A nanobody against a DUF2203 family protein

The target is a DUF2203 family protein from the Nitrospinae/Tectomicrobia group. The site combines helical and strand residues with two loops, one acidic and the other rich in glycine and alanine.

Target sequence: MSKKYFTVEEANRLLPEIIPILRRLMRLHRSISTIAPREVKRLARSRAQNGGSAQGNRYLHDYRQFRSWLLRLQEMGVLLKDVEQGLIDFPHLREGREVYLCWQLGEKGITYWHEIHAGYAGRQPL

Starting nanobody: EVQLVESGGGVVQPGGSLRLSCVASRIISSTSDIAWYRQTPGNQRDWLATIQYYGPPKYADSVKGRFTVSRDNAKNTVYLQMNSLRPEDTALYYCRDQNRGYWGQGTLVTVSS

Here is the predicted structure of the unmutated complex.
Amino acid sequence: MSKKYFTVEEANRLLPEIIPILRRLMRLHRSISTIAPREVKRLARSRAQNGGSAQGNRYLHDYRQFRSWLLRLQEMGVLLKDVEQGLIDFPHLREGREVYLCWQLGEKGITYWHEIHAGYAGRQPL
Amino acid sequence: EVQLVESGGGVVQPGGSLRLSCVASRIISSTSDIAWYRQTPGNQRDWLATIQYYGPPKYADSVKGRFTVSRDNAKNTVYLQMNSLRPEDTALYYCRDQNRGYWGQGTLVTVSS
């Protein structure tokens, strides 16, 4: 099991690649979330019995795409913390201990960190 | 506005079990890391466990193996299953939305004979 720890510079260099992935995840999440959980069950049954519907096929396509892009982000070693707020963390070593570098979509670069257990709400300036 | 409400606290004998619930008023809990803390009088709140948005749950060493955190997104609820309870587990238990910083009001757990 290999764990990637990022320097601030390494994390900043990845942001241009991360941003389009994150924007796609946010769009796909919004699309998926317009379908109520009860409707998801109905759409799955319709697909099994009737070959699906346009709404059901779109939902499944978007869900598969979401999972694919999420895997891509995870393979880079990046932690998705809130898809609605565009929030990600990067594992980082600070004075010999693991912390998270914290970045939210719209911020210019990596300028915050937090303890693993504190979350975005507990982030501190670098 | 998001409110977090803990429930399931009570009095239990040593070795017993309790399941705490943390219910969020909005779906925010389904996209946030949610953590459990506890507090004894005169002390700071101690972190116990976190259920991540994506990723495995994490536990403090003091509760690992005895406590299990889980999530039911359909109900906007996070659970803390507490087994093999000890008198030192007596505390006020809180849940917290780690992304937004909201705390619940707490639920009291008392472990005594």
């Amino acid at each position: 099991m290999s764990k990637k720890y990022f320097t601030v510079e390494e994390a900043n260099r990845l942001l241009p690649e991360i941003i389009p992935i994150l924007r796609r995840l946010m769009r796909l999440h919004r699309s998926i979330s317009t379908i109520a959980p009860r409707e998801v069950k109905r759409l799955a049954r319709s697909r099994a019995q009737n070959g699906g519907s346009a709404q059901g096929n779109r939902y499944l396509h978007d869900y598969r795409q979401f999972r694919s892009w999420l895997l891509r982000l995870q393979e880079m070693g990046v932690l998705l913390k809130d898809v609605e707020q565009g929030l990600i963390d990067f594992p980082h070593l600070r004075e010999g201990r693991e912390v998270y570098l914290c970045w939210q979509l719209g911020e210019k670069g990596i300028t915050y960190w937090h303890e693993i257990h504190a979350g975005y709400a507990g982030r501190q300036p670098l | 506005e998001v409110q977090l409400v803990e429930s399931g606290g009570g009095v239990v004998q040593p070795g017993g079990s309790l399941r705490l619930s943390c219910v969020a008023s909005r779906i925010i809990s389904s996209t946030s890391d949610i953590a459990w803390y506890r507090q004894t009088p005169g002390n700071q709140r101690d972190w116990l466990a976190t259920i991540q948005y994506y990723g495995p749950p994490k536990y403090a060493d003091s509760v690992k193996g005895r406590f299990t955190v889980s999530r039911d997104n359909a109900k906007n609820t996070v659970y803390l299953q507490m087994n093999s309870l000890r008198p030192e587990d007596t505390a006020l238990y809180y849940c917290r939305d780690q992304n937004r910083g909201y705390w619940g009001q707490g639920t009291l757990v008392t472990v005594s004979s």

Residues are numbered sequentially along each chain, without an antibody scheme. Structures and effects alike come from computation, with nothing measured in a laboratory. Each variant is compared with the parent sequence, the best design so far.

The first variant carries Tyr54→Phe in CDR2 with Arg96→Trp and Gln98→Tyr in CDR3, and is predicted to destabilize the complex greatly. In the parent, Tyr54 rests against the target's Phe66, Leu70 and Leu80, while Arg96 and Gln98 hydrogen-bond to the backbone of its His117–Ala121 loop. Bulky rings may suit that loop poorly, but the variant has no reliable pose to confirm this.

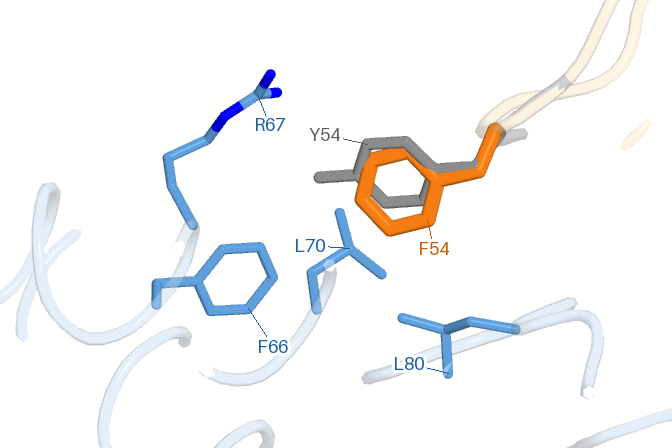
Tyr54→Phe overlaid on the parent's pose near target Phe66, Arg67, Leu70 and Leu80, with the old side chain gray, the new one orange and target residues blue. Only one of the repeated predictions is pictured each time, with dashes for its possible hydrogen bonds; some don't hold up in repeat predictions, and the text doesn't count them.

Arg100→His, alone in CDR3, is expected to hurt. The arginine only grazes the target's Asp82, Gln85 and Ala121, and such light contacts do not explain why the histidine variant cannot be placed with confidence.

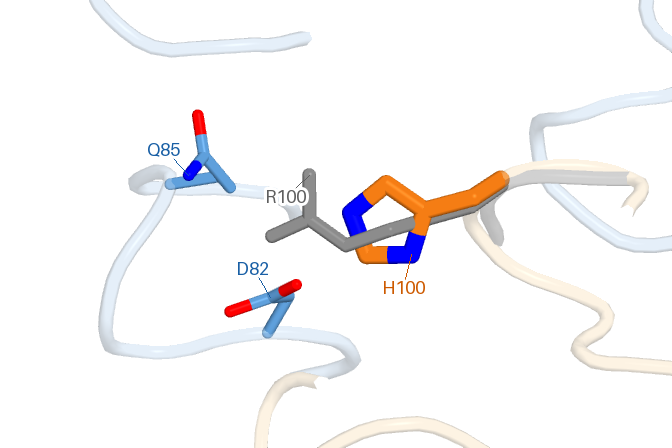
Arg100→His beside target Asp82 and Gln85.

Combining Asp33→Leu in CDR1 with Tyr54→Asp and Arg96→Asp is strongly disfavored by the calculation, and the pose becomes uncertain. Leucine cannot keep Asp33's salt bridge to target Lys81. One new carboxylate would face a hydrophobic patch, and the other cannot donate Arg96's hydrogen bond to the target's Ala118 backbone.

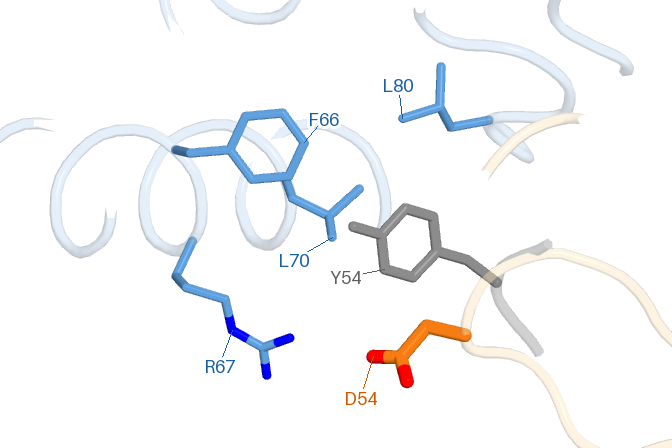
Tyr54→Asp overlaid on the parent's pose near target Phe66, Arg67, Leu70 and Leu80.

When Asp33→Leu accompanies Asn99→Ser and Gly101→Trp in CDR3, the predicted effect is very negative. Asn99 ordinarily hydrogen-bonds to target Asp82 and packs against Leu87. Serine may be too short for both roles, and tryptophan may crowd target Ala121, though no dependable pose emerges.

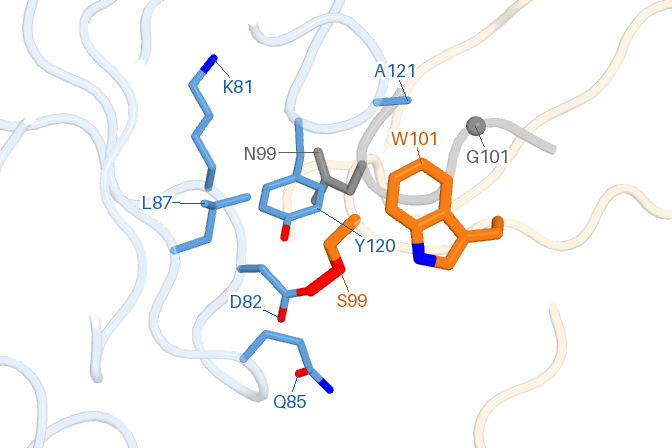
Asn99→Ser and Gly101→Trp among target Lys81, Asp82, Leu87, Tyr120 and Ala121.

Thr31→Val in CDR1, with Gln98→Phe and Asn99→His, is predicted to weaken binding sharply. Valine keeps the shape of Thr31, which leans on target Glu84, but lacks its hydroxyl. Rings also replace the small amides that face the target's two loops. With the pose unresolved, any of these could be responsible.

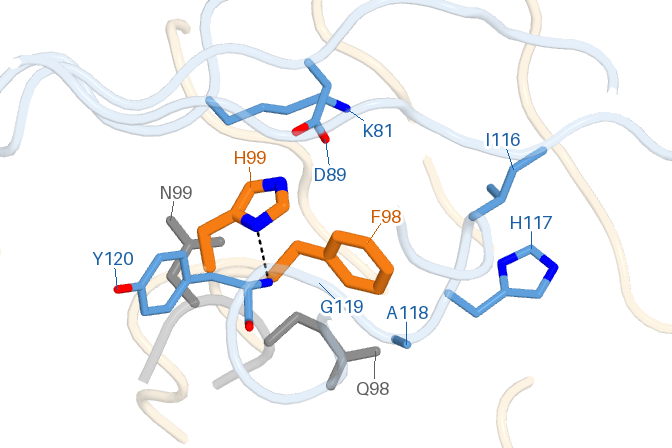
Gln98→Phe and Asn99→His near target Lys81, Asp89 and Ile116 through Tyr120.

Ser32→Tyr and Asp33→Lys in CDR1, together with Tyr54→Leu, are expected to hurt badly. Lysine would put a like charge beside target Lys81, tyrosine adds bulk where serine brushes Asp82, and leucine offers the hydrophobic patch less surface than a ring. These remain inferences, since the placement is unreliable.

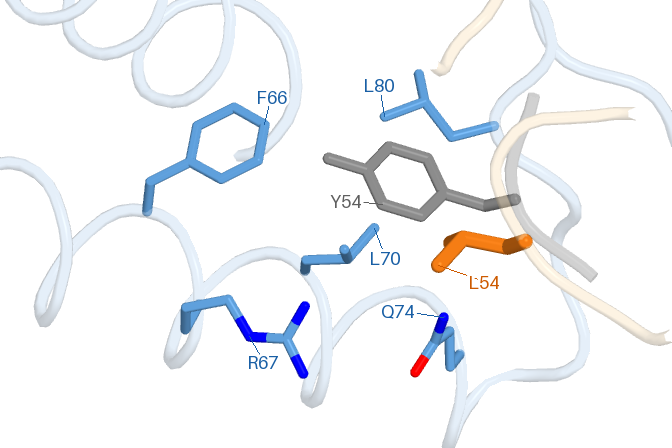
Tyr54→Leu overlaid on the parent's pose near target Phe66, Arg67, Leu70, Gln74 and Leu80.

The calculation disfavors Ile27→His in CDR1 combined with Gln52→Glu in CDR2 and Gln98→Tyr. Ile27 has no lasting target contact, whereas Gln52 hydrogen-bonds to target Lys81. Glutamate could in principle pair with that lysine, but this variant, again lacking the Gln98 amide, finds no convincing pose.

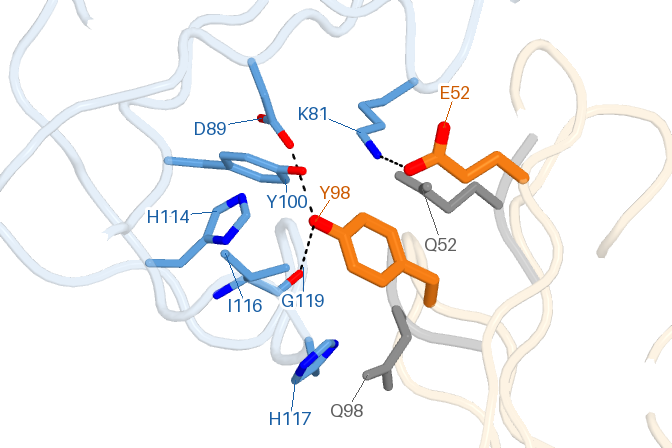
Gln98→Tyr and Gln52→Glu near target Lys81, Asp89, Tyr100, His114 and His117.

On its own, Ser32→Asn is predicted to destabilize the complex. Serine makes only glancing contact with target Asp82, and the variant's pose is uncertain. As tyrosine here also belongs to a disfavored variant, the position may have little room.

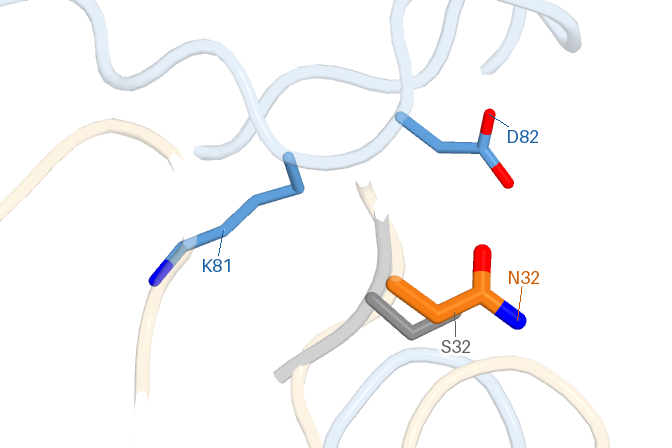
Ser32→Asn beside target Lys81 and Asp82.

For Tyr53→Met in CDR2 with Arg96→Ile and Gln98→Phe, the predicted effect is strongly negative. Tyr53 scarcely reaches target His29. The likelier cause of the ill-defined pose is in CDR3, where neither new side chain can hydrogen-bond to the target's loop backbone.

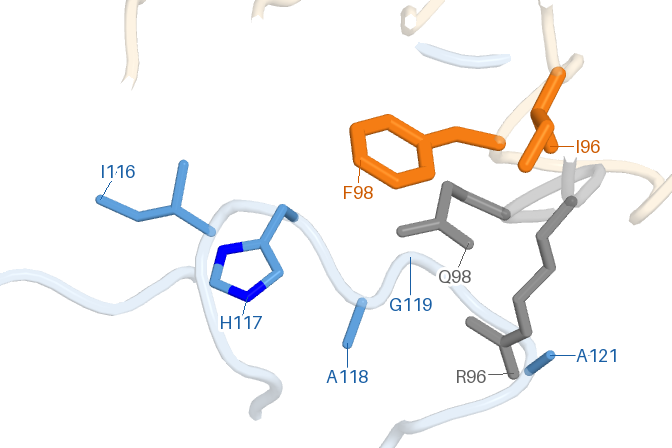
Gln98→Phe and Arg96→Ile near target Ile116, His117, Ala118, Gly119 and Ala121.

Asp33→Thr, Arg96→Ile and Asn99→Ser together are predicted to weaken binding greatly. They replace the partners of target Lys81, Ala118 and Asp82 with shorter or uncharged side chains. No trustworthy pose remains, and their separate costs are unknown.

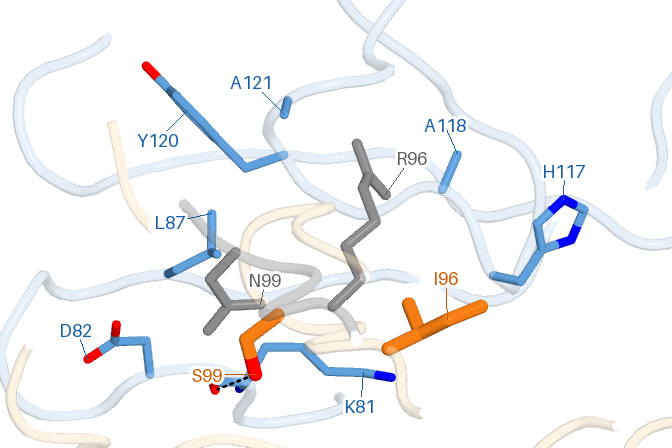
Asn99→Ser and Arg96→Ile near target Lys81, Asp82, Leu87, His117 and Ala118.

Asp33→Pro, with Gly55→Gln and Lys58→Gln in CDR2, is predicted to stabilize the complex, and this variant becomes the parent sequence. Proline gives up the salt bridge to target Lys81, and Gln58 loses the lysine's hydrogen bond to target Tyr100. In exchange, Gln55 packs against target Leu79 and hydrogen-bonds to the Leu80 backbone, where glycine made no steady contact. Binder Thr31 also gains packing on target Val83. Reaching the strand plausibly outweighs the losses, although no substitution is isolated. The salt bridge is evidently dispensable in this setting.

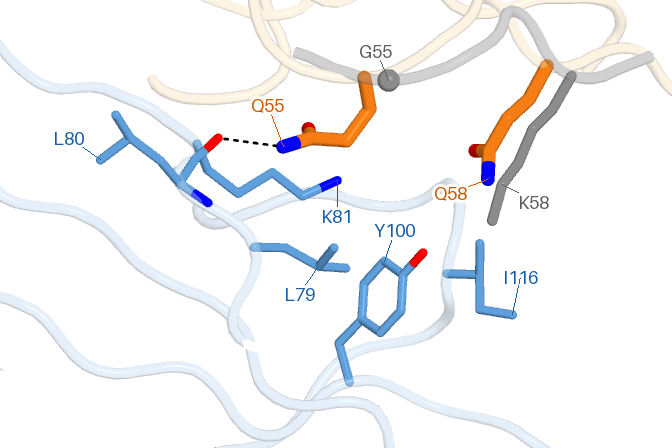
Gly55→Gln and Lys58→Gln with target Leu79, Leu80, Lys81, Tyr100 and Ile116.

Ile28→Thr in CDR1, with the reversions Pro33→Asp and Gln55→Gly, is expected to hurt. Thr28 just reaches target Glu84, the Lys81 salt bridge returns, and binder Arg100 forms another with target Asp82. However, the Gln55 contacts vanish and Asn99 no longer packs on target Leu87. Added charge pairs apparently do not make up for the lost fit.

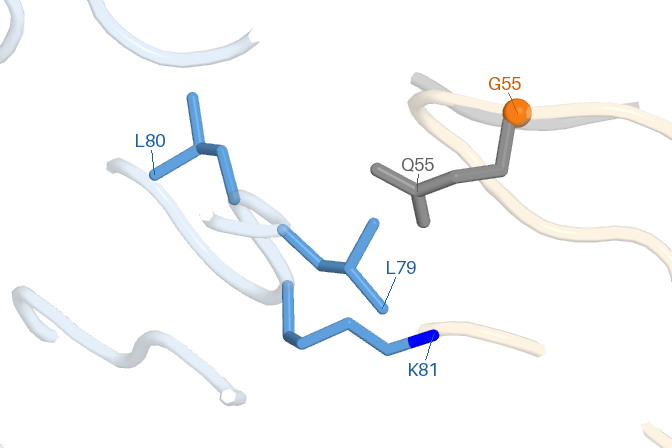
Gln55→Gly beside target Leu79, Leu80 and Lys81.

Ile34→Met in CDR1 leaves predicted binding essentially unchanged and is not kept. Neither side chain steadily contacts the target. The binder's Ser30 backbone gains a hydrogen bond to target Glu84 while Gln55 loses its packing on Leu79, shifts that may cancel.

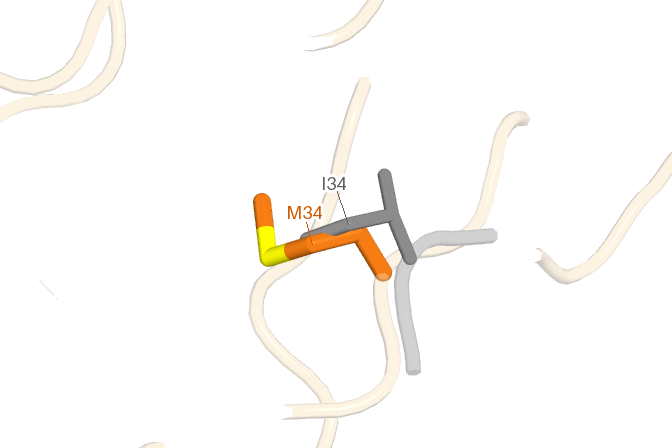
Ile34→Met, with no target residue close enough to be drawn.

The single substitution Gly101→Ser is predicted to weaken binding. Both residues lightly touch target Ala121, and Gln98 gains packing on target Gly119. Farther away, Gln52 loses its hydrogen bond to target Lys81 and Gln55 comes off Leu79 and Leu80. Glycine may permit a CDR3 conformation that keeps CDR2 seated, which would also fit the earlier tryptophan variant.

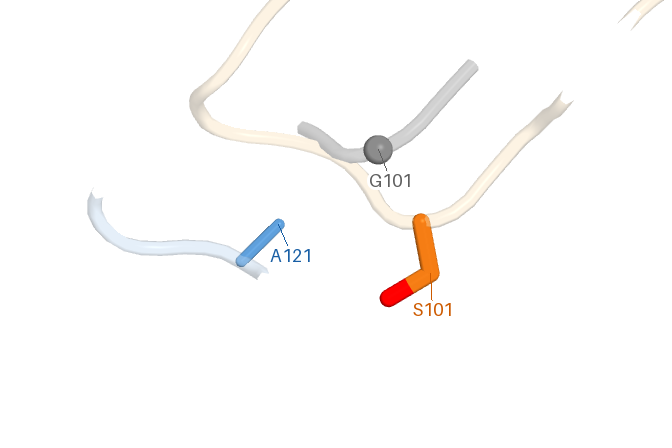
Gly101→Ser beside target Ala121.

Ile28→Lys is favored by the calculation and joins the parent sequence. Neither residue holds a steady contact with the target, so the contacts leave this result unexplained. A positive charge might suit the target's acidic loop from a distance.

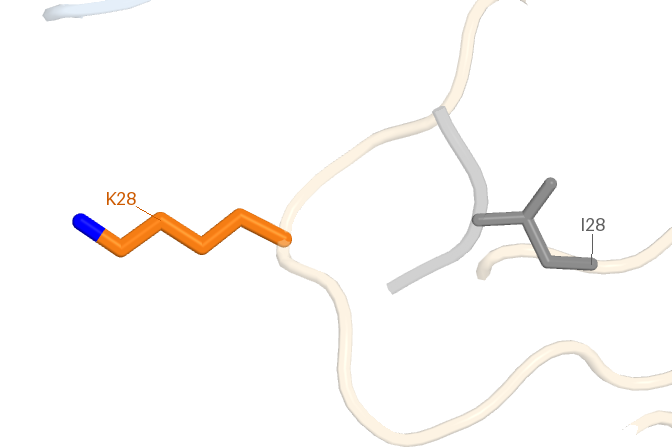
Ile28→Lys with the old binder overlaid on the new pose and no target residue close enough to be drawn.

With Ile34→Met, Tyr53→Val and Arg100→Asp, the predicted effect is positive, and all three are carried forward. Positions 34 and 53 stay clear of the target, and Asp100 retains only a light touch on its Ala121. The gains appear in CDR1: Ser29 hydrogen-bonds to target Asp82 and packs on Gln85, while the Ser30 backbone bonds to Glu84. Two contacts of the latest parent disappear, Gln55's hydrogen bond to target Lys81 and Asn99's packing on target Tyr120. The substitutions may let CDR1 settle onto the acidic loop. Met34 alone was neutral earlier, and the credit cannot be divided.

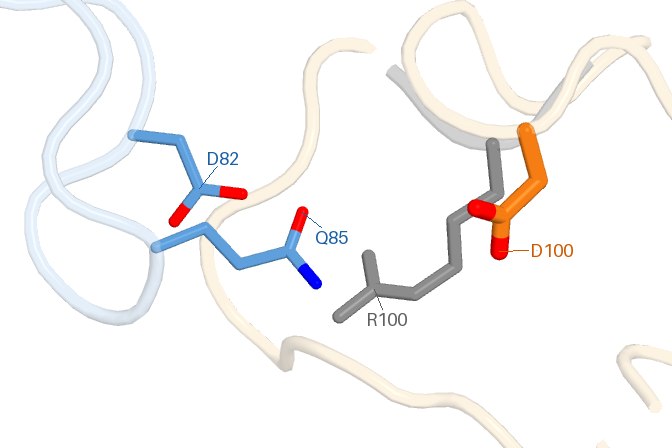
Arg100→Asp near target Asp82 and Gln85.

This variant is the best overall, with a confidently modelled interface and much stronger predicted binding than the start. It carries Lys28, Pro33, Met34, Val53, Gln55, Gln58 and Asp100.

Final nanobody: EVQLVESGGGVVQPGGSLRLSCVASRIKSSTSPMAWYRQTPGNQRDWLATIQVYQPPQYADSVKGRFTVSRDNAKNTVYLQMNSLRPEDTALYYCRDQNDGYWGQGTLVTVSS

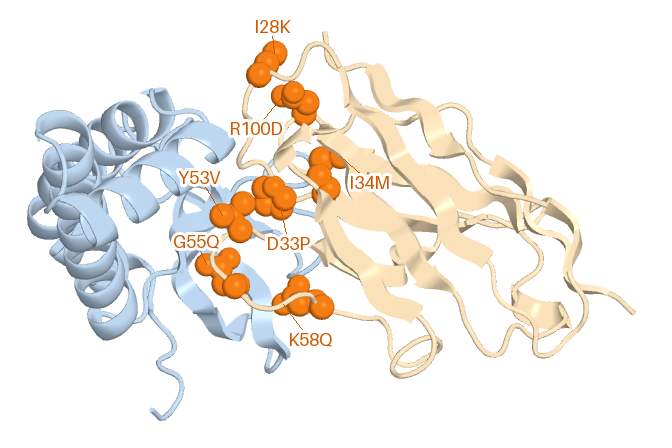
The whole final complex, with the target pale blue, the binder pale orange and side chains that differ from the start as orange spheres.

The predictions favor a binder that covers one hydrophobic patch and hydrogen-bonds to the strand and loops around it. Binder Tyr54 lays a ring across target Phe66, Leu70, Leu80 and Val83. Beside it, the neutral amides of Gln52 and Gln55 engage target Lys81 and the Leu80 backbone. Small hydroxyl residues at binder positions 29 to 31, together with Asn99, meet the acidic loop around target Asp82 and Glu84. The polar side chains of Arg96 and Gln98 suit the backbone of the target's His117–Ala121 loop, and framework Trp47 packs on His117. Positions 54, 96, 98 and 99 are changed only in combinations, so their individual importance is inferred.

The calculations argue against rings or hydrophobic replacements at binder positions 96 and 98, against enlarging Ser32 or Gly101, and against histidine at 100, although a variant with aspartate there is favored. They also discourage trading close fit for salt bridges, and they favor lysine over isoleucine at 28, a position with no steady contact at all.